# Reworking an Antibody Interface, One Variant at a Time

The target was a type II toxin-antitoxin system RelE/ParE family toxin from the Parcubacteria group.

Target sequence: MNIIRTDDFESSFLKLPLEIQRLYSTQAKRFRENWRDPRLHIKKVRGLAHVFSFRITRRYRVLFYFQNAETAIFFDVDHRKDVYE

Starting antibody, heavy and light variable domains: VH: EVQLVESGGALVQPGRSLRLSCAASGFNVNTADMHWVRQAPGKGLEWVSGISLSGSTLGYADSVKGRFTISRDNAKNSLYLQVNSLRAEDTALYYCVKDGFFFDRKRRRLEIGDYWGQGTLVTVSS VL: DIVMTQFPLSLPVTPGEPASISCRSSQSVLASNGINYLDWYLQKPGQSPQLLIYLASDRLSGVPDRFSGSGSGTDFTLKISRVEAEDVGVYYCMQHVSGHTFGQGTRLEIK

The predicted pose of the binder on its target:
């Protein structure tokens, strides 16, 4: 699975704690090799049609959508509190 | 608003070359997958070539491989199709096409963009 | 290559009646991500093609509710619940799971 990251993703990513940035790299490698890897905890995002998330940790998630059968677009990375509050 | 304007179609003899251009406005060409689709007079649609939004993946229909080259100029916000060794069966109206999803932050939903130009006519006749 | 076959190729319809167009692929268009990469286009007389339905069943914004798409894998259907005069044109299905391939088109006409 090819990964493309938007400018908005990059901006949000740089604000993450360095530990979370490192854990992202592990999860992104898993996504690239097999996006169905159960350690990613892929979920449909409620209220956003065709948008998915995968877990970095219990509190941090990447938001993405499939541009096509071979490419996923990472457009945001959220702390769970920021999304719900 | 998104607009695509094709140019460079002409009446030419077999074996000649043309450069088709597509000027894009209302979006950056490096944010969407871009394609050329052609339609011979009175016939159906045929996908010709595509370039991924990253620019790293190029595709060609078997009928044009080795003769056609897709390219993109991000600074000019333009898509190109170099069409070489033209044959009678290449006679068609050539469309520039923008395809793909984008996330609309204002509406908080994923939108699909599908935009076609008016086409540029290539006629290959001896 | 994935071959896309449409039927019927010609579809005369009385205004207000329903219409149904079938599209069959030689291979599944259902990708590993669970998405059917099958789109429906309308080309009205003298116009560029326009997208109606994407990913088998999703209507593009601004497309009337009378258009609906269904199906999965290899068999897909476009339905128009009540045909209007503005619906005249040629309908194409297109797969983009592997390369890009259009069906041969279905000409919808008012009789």
């Amino acid at each position: 699975m090819n990964i493309i990251r938007t400018d908005d993703f990059e901006s949000s990513f740089l604000k993450l704690p360095l530990e979370i940035q490192r854990l992202y790299s592990t999860q992104a490698k898993r996504f690239r090799e097999n996006w169905r890897d159960p350690r990613l905890h892929i979920k449909k995002v409620r209220g956003l049609a065709h948008v998915f998330s995968f877990r970095i940790t219990r509190r941090y998630r990447v938001l993405f959508y499939f541009q096509n059968a071979e490419t996923a677009i990472f457009f945001d990375v959220d702390h769970r509190k920021d999304v719900y509050e | 608003e998104v607009q695509l304007v094709e140019s460079g179609g002409a009446l030419v003899q077999p074996g000649r070359s043309l450069r088709l251009s597509c000027a894009a406005s209302g979006f950056n060409v490096n944010t969407a997958d871009m394609h050329w689709v052609r339609q011979a007079p009175g016939k159906g649609l045929e996908w010709v070539s595509g370039i991924s939004l990253s620019g790293s993946t190029l595709g060609y229909a078997d009928s044009v491989k080795g003769r056609f080259t897709i390219s993109r100029d991000n600074a000019k916000n333009s898509l190109y199709l170099q069409v070489n060794s033209l044959r009678a069966e290449d006679t068609a109206l050539y469309y520039c096409v923008k395809d793909g999803f984008f996330f609309d932050r204002k509406r908080r939903r994923l939108e699909i963009g599908d935009y076609w130009g008016q086409g540029t006519l290539v006629t290959v006749s001896s | 290559d994935i071959v896309m076959t449409q039927f019927p190729l010609s579809l005369p319809v009385t205004p207000g009646e329903p219409a149904s167009i079938s599209c069959r692929s030689s291979q599944s268009v259902l990708a590993s991500n669970g998405i059917n990469y099958l789109d429906w286009y309308l080309q009205k007389p003298g116009q560029s093609p326009q997208l109606l339905i994407y990913l088998a069943s999703d209507r593009l914004s601004g497309v009337p509710d009378r258009f609906s798409g269904s199906g999965s894998g290899t068999d897909f259907t476009l339905k128009i619940s009540r045909v209007e005069a503005e619906d005249v044109g040629v309908y194409y299905c297109m797969q983009h799971v592997s390369g890009h391939t259009f069906g041969q088109g279905t000409r919808l006409e008012i009789k």

Everything below, structures and outcomes alike, was computed rather than measured, so experiments might show different binding. Residues are numbered sequentially along each chain.

## Heavy V to F at 29, F to Y at 103, R to E at 109

In the parent sequence, F103 packed against the target's L48, V51 and F75. R109 only grazed L48, and V29 had no lasting contact. Together, the mutations seemed to diminish predicted affinity. Y103 kept only F75, while F101 gained packing on H50 and L110 on V51. A likely reason is that tyrosine's polar hydroxyl suited this greasy patch poorly. The parent sequence stayed.

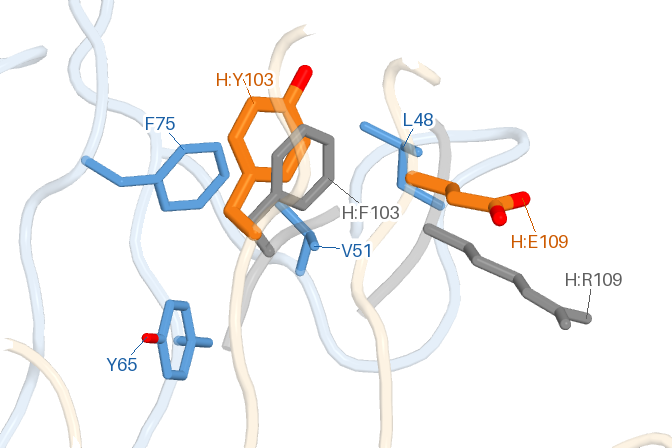
Heavy F to Y at 103 and R to E at 109, old side chains gray and new ones orange, near target L48, V51, Y65 and F75 in blue. Only one of the repeated predictions is pictured each time, with dashes for its possible hydrogen bonds; a bond that most other predictions lack is treated as absent in the text.

## Heavy L to G at 53, F to W at 101; light G to N at 34

Heavy L53 packed on the target's I4. Heavy F101 packed on Y65, and its backbone hydrogen-bonded to Y65 and Q67. Light G34 was only marginally in contact with R36. Predicted scoring against the target placed this variant below the parent sequence, which was kept. W101 packed on H50 and Y65 but lost both backbone hydrogen bonds, a plausible cost. G53 had little left to offer I4. New packing by heavy S54 on I4 and light A31 on A69 evidently did not compensate.

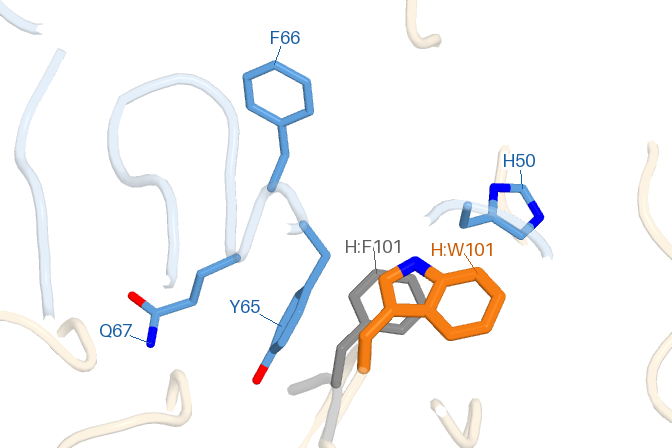
Heavy F to W at 101, with target H50, Y65, F66 and Q67.

## Heavy L to W at 53, F to M at 101, F to V at 103

These three residues covered the target's I4 (L53), Y65 (F101) and the L48, V51 and F75 patch (F103). Relative to the parent sequence, this variant was predicted to make the interaction much weaker. The model gave no dependable placement, so new contacts can't be read. Losing two aromatic rings at once may have mattered. The parent sequence carried on.

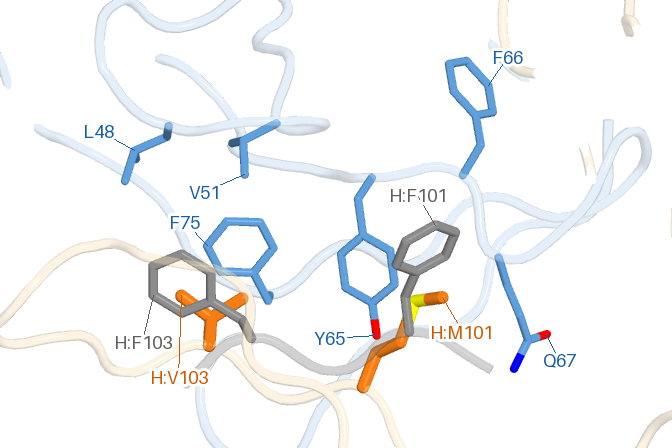
Heavy F to V at 103 and F to M at 101, with target L48, V51, Y65, F66, Q67 and F75.

## Heavy D to N at 33, F to P at 101, F to L at 103

D33 hydrogen-bonded to the target's N68; F101 and F103 had the roles already described. I'd call this variant a clear predicted loser for binding the target, and it was dropped. Again the modelled pose was too uncertain to interpret. Proline stiffens a backbone, which may have upset the backbone hydrogen bonds at 101, but the three mutations were not separated.

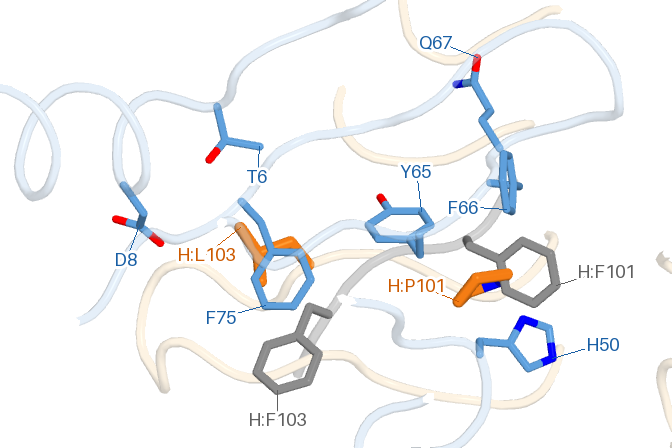
Heavy F to L at 103 and F to P at 101, with target T6, D8, H50, Y65, F66, Q67 and F75.

## Heavy F to I at 103, L to I at 110; light D to H at 58

Besides F103, this variant altered heavy L110, which packed on the target's H50 and Y65, and light D58, which hydrogen-bonded to H50. The combination seemed to diminish predicted affinity sharply, so the parent sequence remained. No trustworthy pose emerged. One possible reason is the aromatic ring lost at 103.

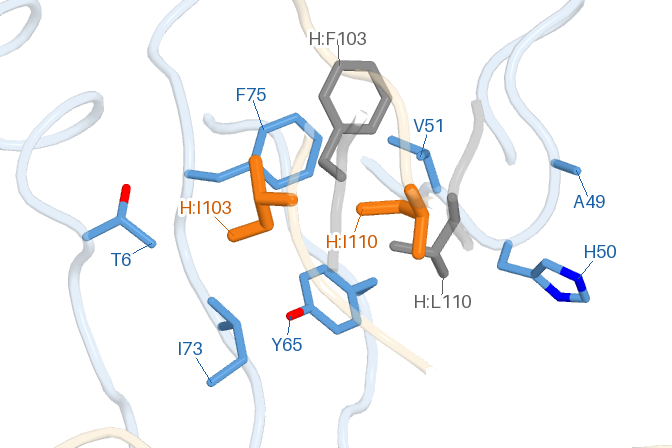
Heavy F to I at 103 and L to I at 110, with target T6, A49, H50, V51, Y65, I73 and F75.

## Heavy F to W at 103; light Y to F at 37, V to Y at 97

Light Y37 hydrogen-bonded to the backbone of the target's N68 and packed on N68 and A69. Light V97 only brushed A69. Predicted scoring placed this variant above the parent sequence, and all three mutations were carried forward. W103 packed on L48 and F75. F37 gave up its hydrogen bond but packed on Q67 and N68. Y97 packed on A69 and formed a backbone-to-backbone hydrogen bond with it. Heavy D33 switched its hydrogen bond from N68 to Q67, L53 reached T6, and F101 reached H50. Larger aromatic surfaces at 103 and 97 probably helped, though no single mutation can take the credit.

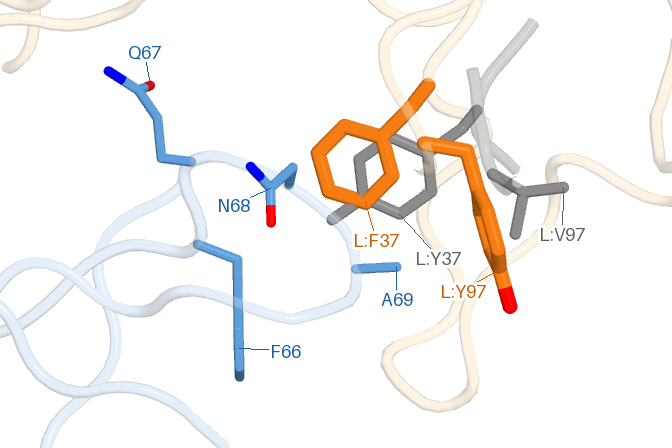
Light Y to F at 37 and V to Y at 97, with target F66, Q67, N68 and A69.

## Heavy S to H at 54; light S to R at 32, Y to D at 54

Light S32 hydrogen-bonded to the target's W35 and, through its backbone, to R36. Heavy S54 just touched I4, and light Y54 just touched H50. Relative to the new parent sequence, this variant was predicted to make the interaction weaker, and it was set aside. H54 gained a hydrogen bond to D7, and W103 one to D76. But R32 lost W35 and sat near R36, where two positive charges would be expected to repel. Heavy F101 also lost its backbone hydrogen bond to Y65.

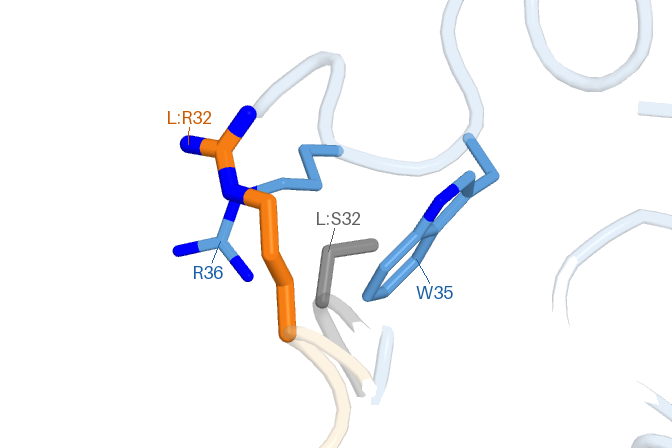
Light S to R at 32, with target W35 and R36.

## Heavy S to I at 54, R to L at 108; light N to V at 33

Heavy S54 and R108 made only slight contact, with the target's I4 and L48 respectively, while light N33 packed on W35 and F66. I'd call this variant a predicted loser for binding the target; the parent sequence held. Yet I54 packed on I4, L108 and W103 both packed on Y84, and V33 kept N33's two partners. The contacts do not explain the result.

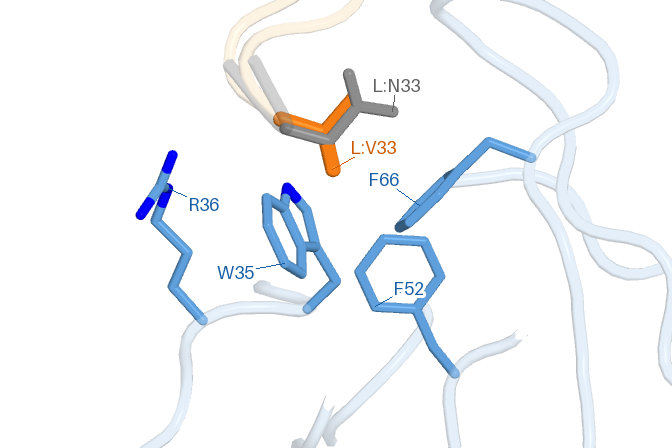
Light N to V at 33, with target W35, R36, F52 and F66.

## Light A to Y at 31, S to V at 32, N to L at 33

A31 packed on the target's A69, beside S32 with its hydrogen bonds and N33 with its packing on W35 and F66. The triple change seemed to diminish predicted affinity and was not kept. Y31 gained plenty: packing on M1, F66 and A69, and a hydrogen bond to W35. L33 packed on W35 and F52. V32, however, packed on W35 and R36 without either hydrogen bond, and its nonpolar side chain may have been the weak point.

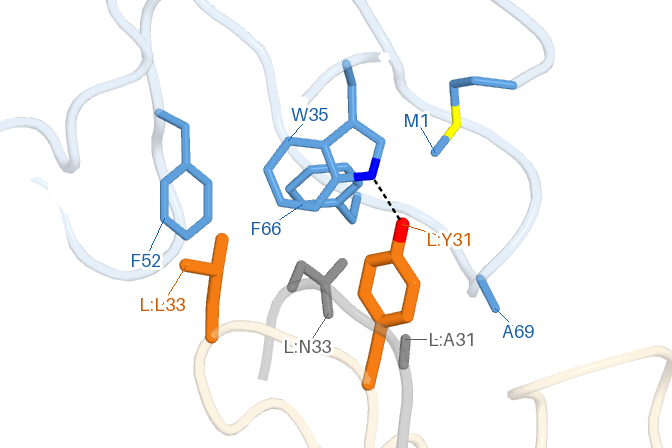
Light A to Y at 31 and N to L at 33, with target M1, W35, F52, F66 and A69.

## Heavy D to A at 33, S to L at 52, R to K at 105; light H to T at 96

Heavy D33 hydrogen-bonded to the target's Q67, and R105 formed a salt bridge with D8. Heavy S52 met I4 only lightly, as light H96 did Q67 and N68. Predicted scoring placed this variant above the parent sequence, and all four mutations were carried forward. L52 packed on I4 and Q67, and S54 joined it on I4. A33, K105 and T96 kept only faint contacts. The greasy bulk of L52 plausibly outweighed the lost polar bonds, but the mutations were never tested apart.

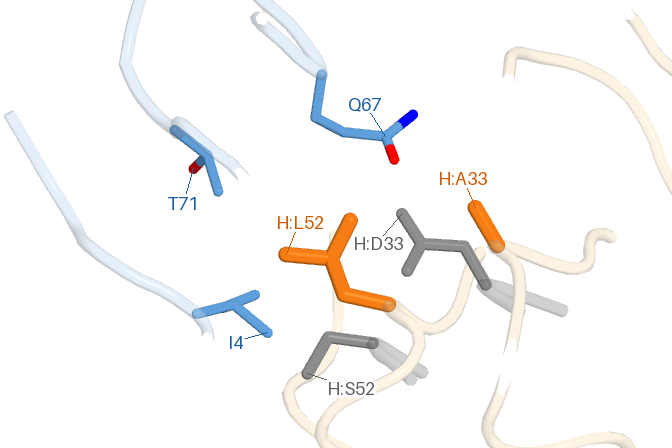
Heavy S to L at 52 and D to A at 33, with target I4, Q67 and T71.

## Heavy L to I at 52, F to Y at 101, W to M at 103

All three residues were core contacts: L52 on the target's I4 and Q67, F101 on H50 and Y65 with a backbone hydrogen bond to Y65, and W103 on L48 and F75. Relative to the parent sequence, this variant was predicted to make the interaction far weaker, so it was discarded. Each new residue kept just one partner: I52 held I4, Y101 held Y65 and M103 held F75. Heavy L53 and L110 lost packing too. Shrinking contact across the patch is the likely reason.

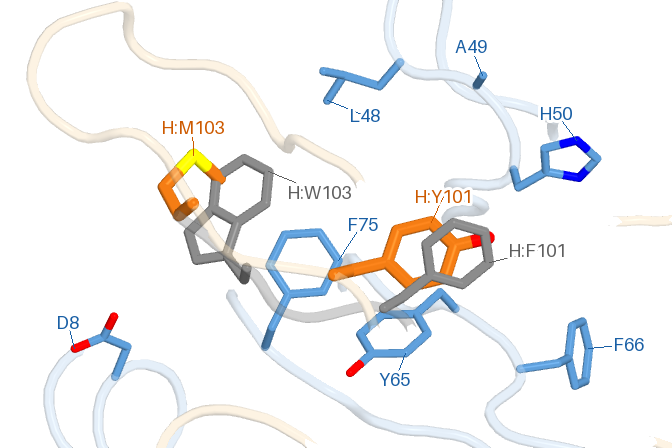
Heavy F to Y at 101 and W to M at 103, with target D8, L48, A49, H50, Y65, F66 and F75.

## Heavy L to F at 58; light I to T at 35, T to E at 96

Heavy L58 and light T96 each made slight contact with the target's N68, and light I35 packed on F66. I'd call this variant neutral for predicted binding to the target; the parent sequence was retained. F58 packed on Q67, as did light F37, while T35 lost its contact. Gains and losses may simply have balanced.

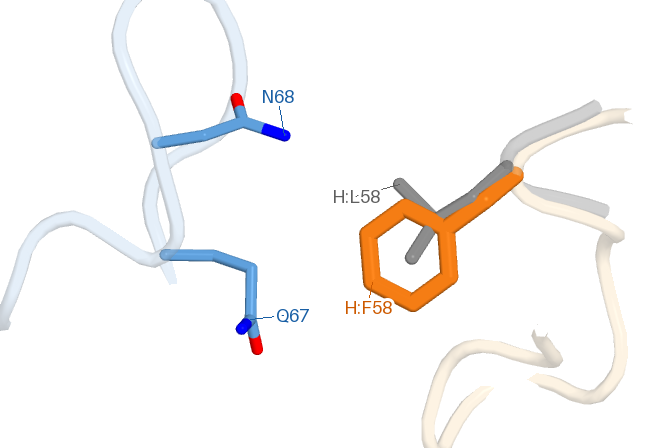
Heavy L to F at 58, with target Q67 and N68.

## Heavy F to L at 101; light S to G at 32, N to R at 33

This variant altered F101 and the light-chain pair that met the target's W35, R36 and F66. It seemed to diminish predicted affinity, and the parent sequence stayed. L101 kept Y65 but lost H50 and the backbone hydrogen bond. G32, with no side chain to offer, only skimmed W35 and R36. R33 swapped F66 for I42, hydrogen-bonding to its backbone. The lost contacts at 101 and 32 probably outweighed that gain.

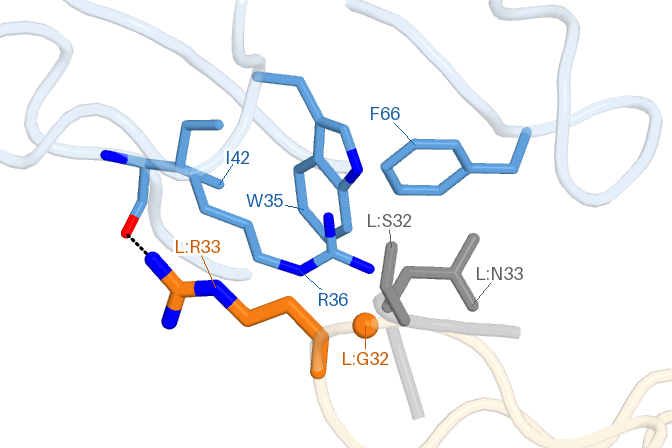
Light N to R at 33 and S to G at 32, with target W35, R36, I42 and F66.

## Heavy L to V at 52, F to Q at 101, L to F at 110

By now L110 packed on the target's H50, V51 and Y65, alongside L52 and F101. Predicted scoring placed this variant far below the parent sequence, and it went no further. Q101 kept its backbone hydrogen bond and its packing on Y65, but both Q101 and F110 lost H50, and V52 lost Q67. Replacing a greasy ring with a polar side chain at 101 may have contributed.

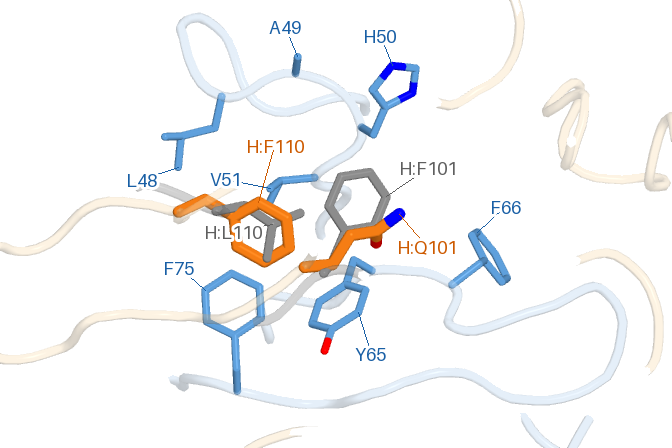
Heavy L to F at 110 and F to Q at 101, with target L48, A49, H50, V51, Y65, F66 and F75.

## Heavy N to S at 30, G to S at 113; light N to S at 33

Heavy N30 hydrogen-bonded to the target's D7, G113 touched nothing steadily, and light N33 packed on W35 and F66. Relative to the parent sequence, this variant was predicted to make the interaction stronger, and all three mutations were carried forward. S33 kept both partners, S30 nearly lost D7, and S113 remained without contact. Light F37 regained Q67, while light Y54 lost H50. These contacts give no clear reason for the gain.

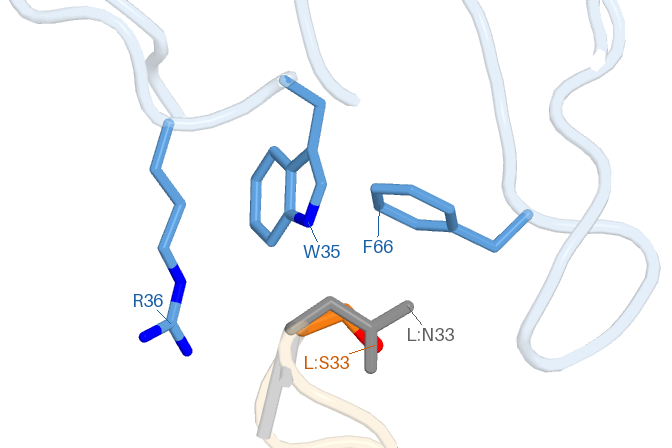
Light N to S at 33, with target W35, R36 and F66.

## Heavy R to S at 108, L to D at 110; light D to Y at 58

R108 hardly met the target's L48, L110 packed on H50, V51 and Y65, and light D58 hydrogen-bonded to H50. I'd call this variant a predicted loser for binding the target, and the parent sequence was kept. D110 hydrogen-bonded to H50 and the backbone of A49, and Y58 also reached A49's backbone. But D110 lost Y65, and F101 lost its backbone hydrogen bond there. A negative charge in a largely greasy patch is a plausible cost.

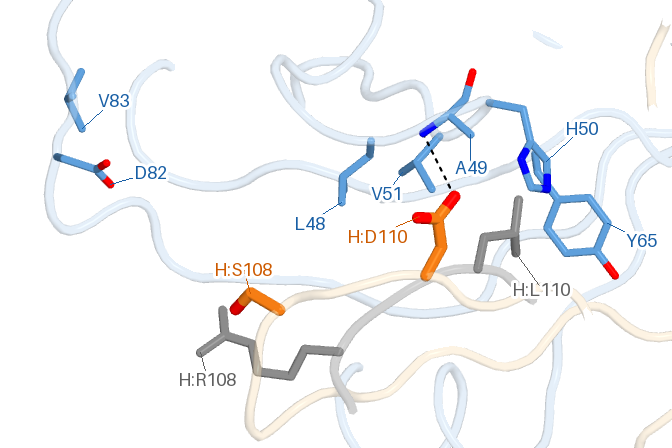
Heavy L to D at 110 and R to S at 108, with target L48, A49, H50, V51, Y65, D82 and V83.

## Heavy R to Y at 109, L to I at 110; light I to V at 35

R109 lay at the edge of the target's L48, L110 was in its usual place, and light I35 packed on F66. The mutations seemed to diminish predicted affinity, so the parent sequence stood. I110 moved to L48, V51 and F75, losing H50 and Y65. V35 exchanged F66 for F52, and Y109 added little. W103 gained L63 and D76, but F101 again lost its backbone hydrogen bond to Y65, which may have hurt.

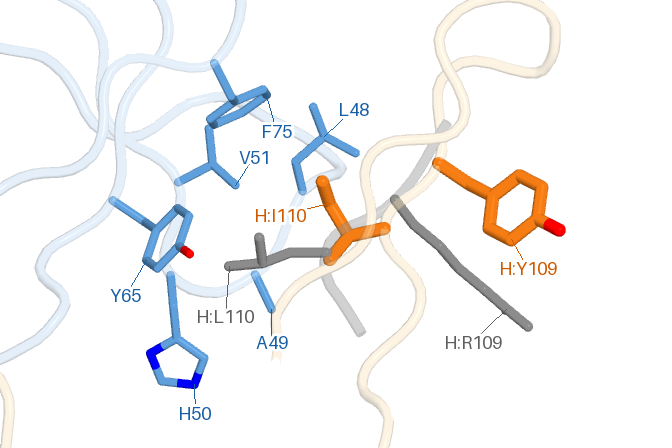
Heavy L to I at 110 and R to Y at 109, with target L48, A49, H50, V51, Y65 and F75.

## The final design

The best design overall was the parent sequence from that last comparison, predicted to bind far better than the start. It carried heavy S30, A33, L52, W103, K105 and S113, and light S33, F37, Y97 and T96.

Final sequence: VH: EVQLVESGGALVQPGRSLRLSCAASGFNVSTAAMHWVRQAPGKGLEWVSGILLSGSTLGYADSVKGRFTISRDNAKNSLYLQVNSLRAEDTALYYCVKDGFFWDKKRRRLEISDYWGQGTLVTVSS VL: DIVMTQFPLSLPVTPGEPASISCRSSQSVLASSGINFLDWYLQKPGQSPQLLIYLASDRLSGVPDRFSGSGSGTDFTLKISRVEAEDVGVYYCMQTYSGHTFGQGTRLEIK

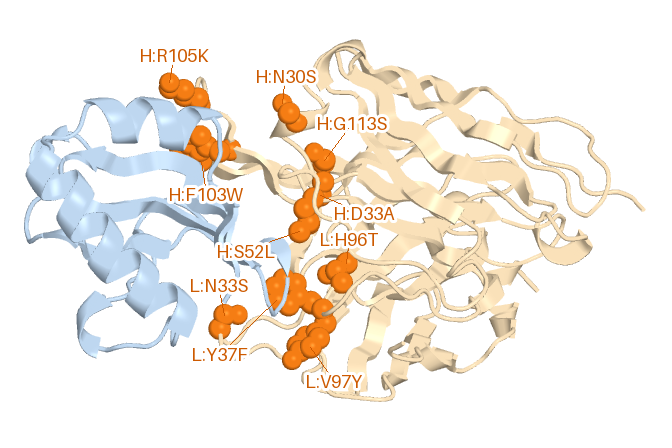
The whole final complex, with the target pale blue, the binder pale orange, and side chains that differ from the start as orange spheres.

## What this target wants from a binder

The predictions favored a greasy heavy-chain core. At 103 they favored a large aromatic, with W in the best design; Y, V, L, I and M all appeared in weaker variants. F at 101 and L at 110 survived every replacement tried, including other aromatics at 101 and the close relative I at 110. Leucines at 52 and 53 covered I4, and smaller or branched side chains at 52 came with losses.

On the light chain, the predictions favored small, polar S at 32 and 33, with R at 32 a poor match for the target's R36. They also favored F at 37, Y at 97 and D at 58, facing H50. Position 35 looked more tolerant, since T there came with no net change.

The heavy-chain D33 hydrogen bond and R105 salt bridge appeared dispensable, at least once L52 was present. Avoid putting charge at heavy 110, and don't judge a variant by its number of contacts alone. Most mutations were tested in groups, so these are leanings, not proofs.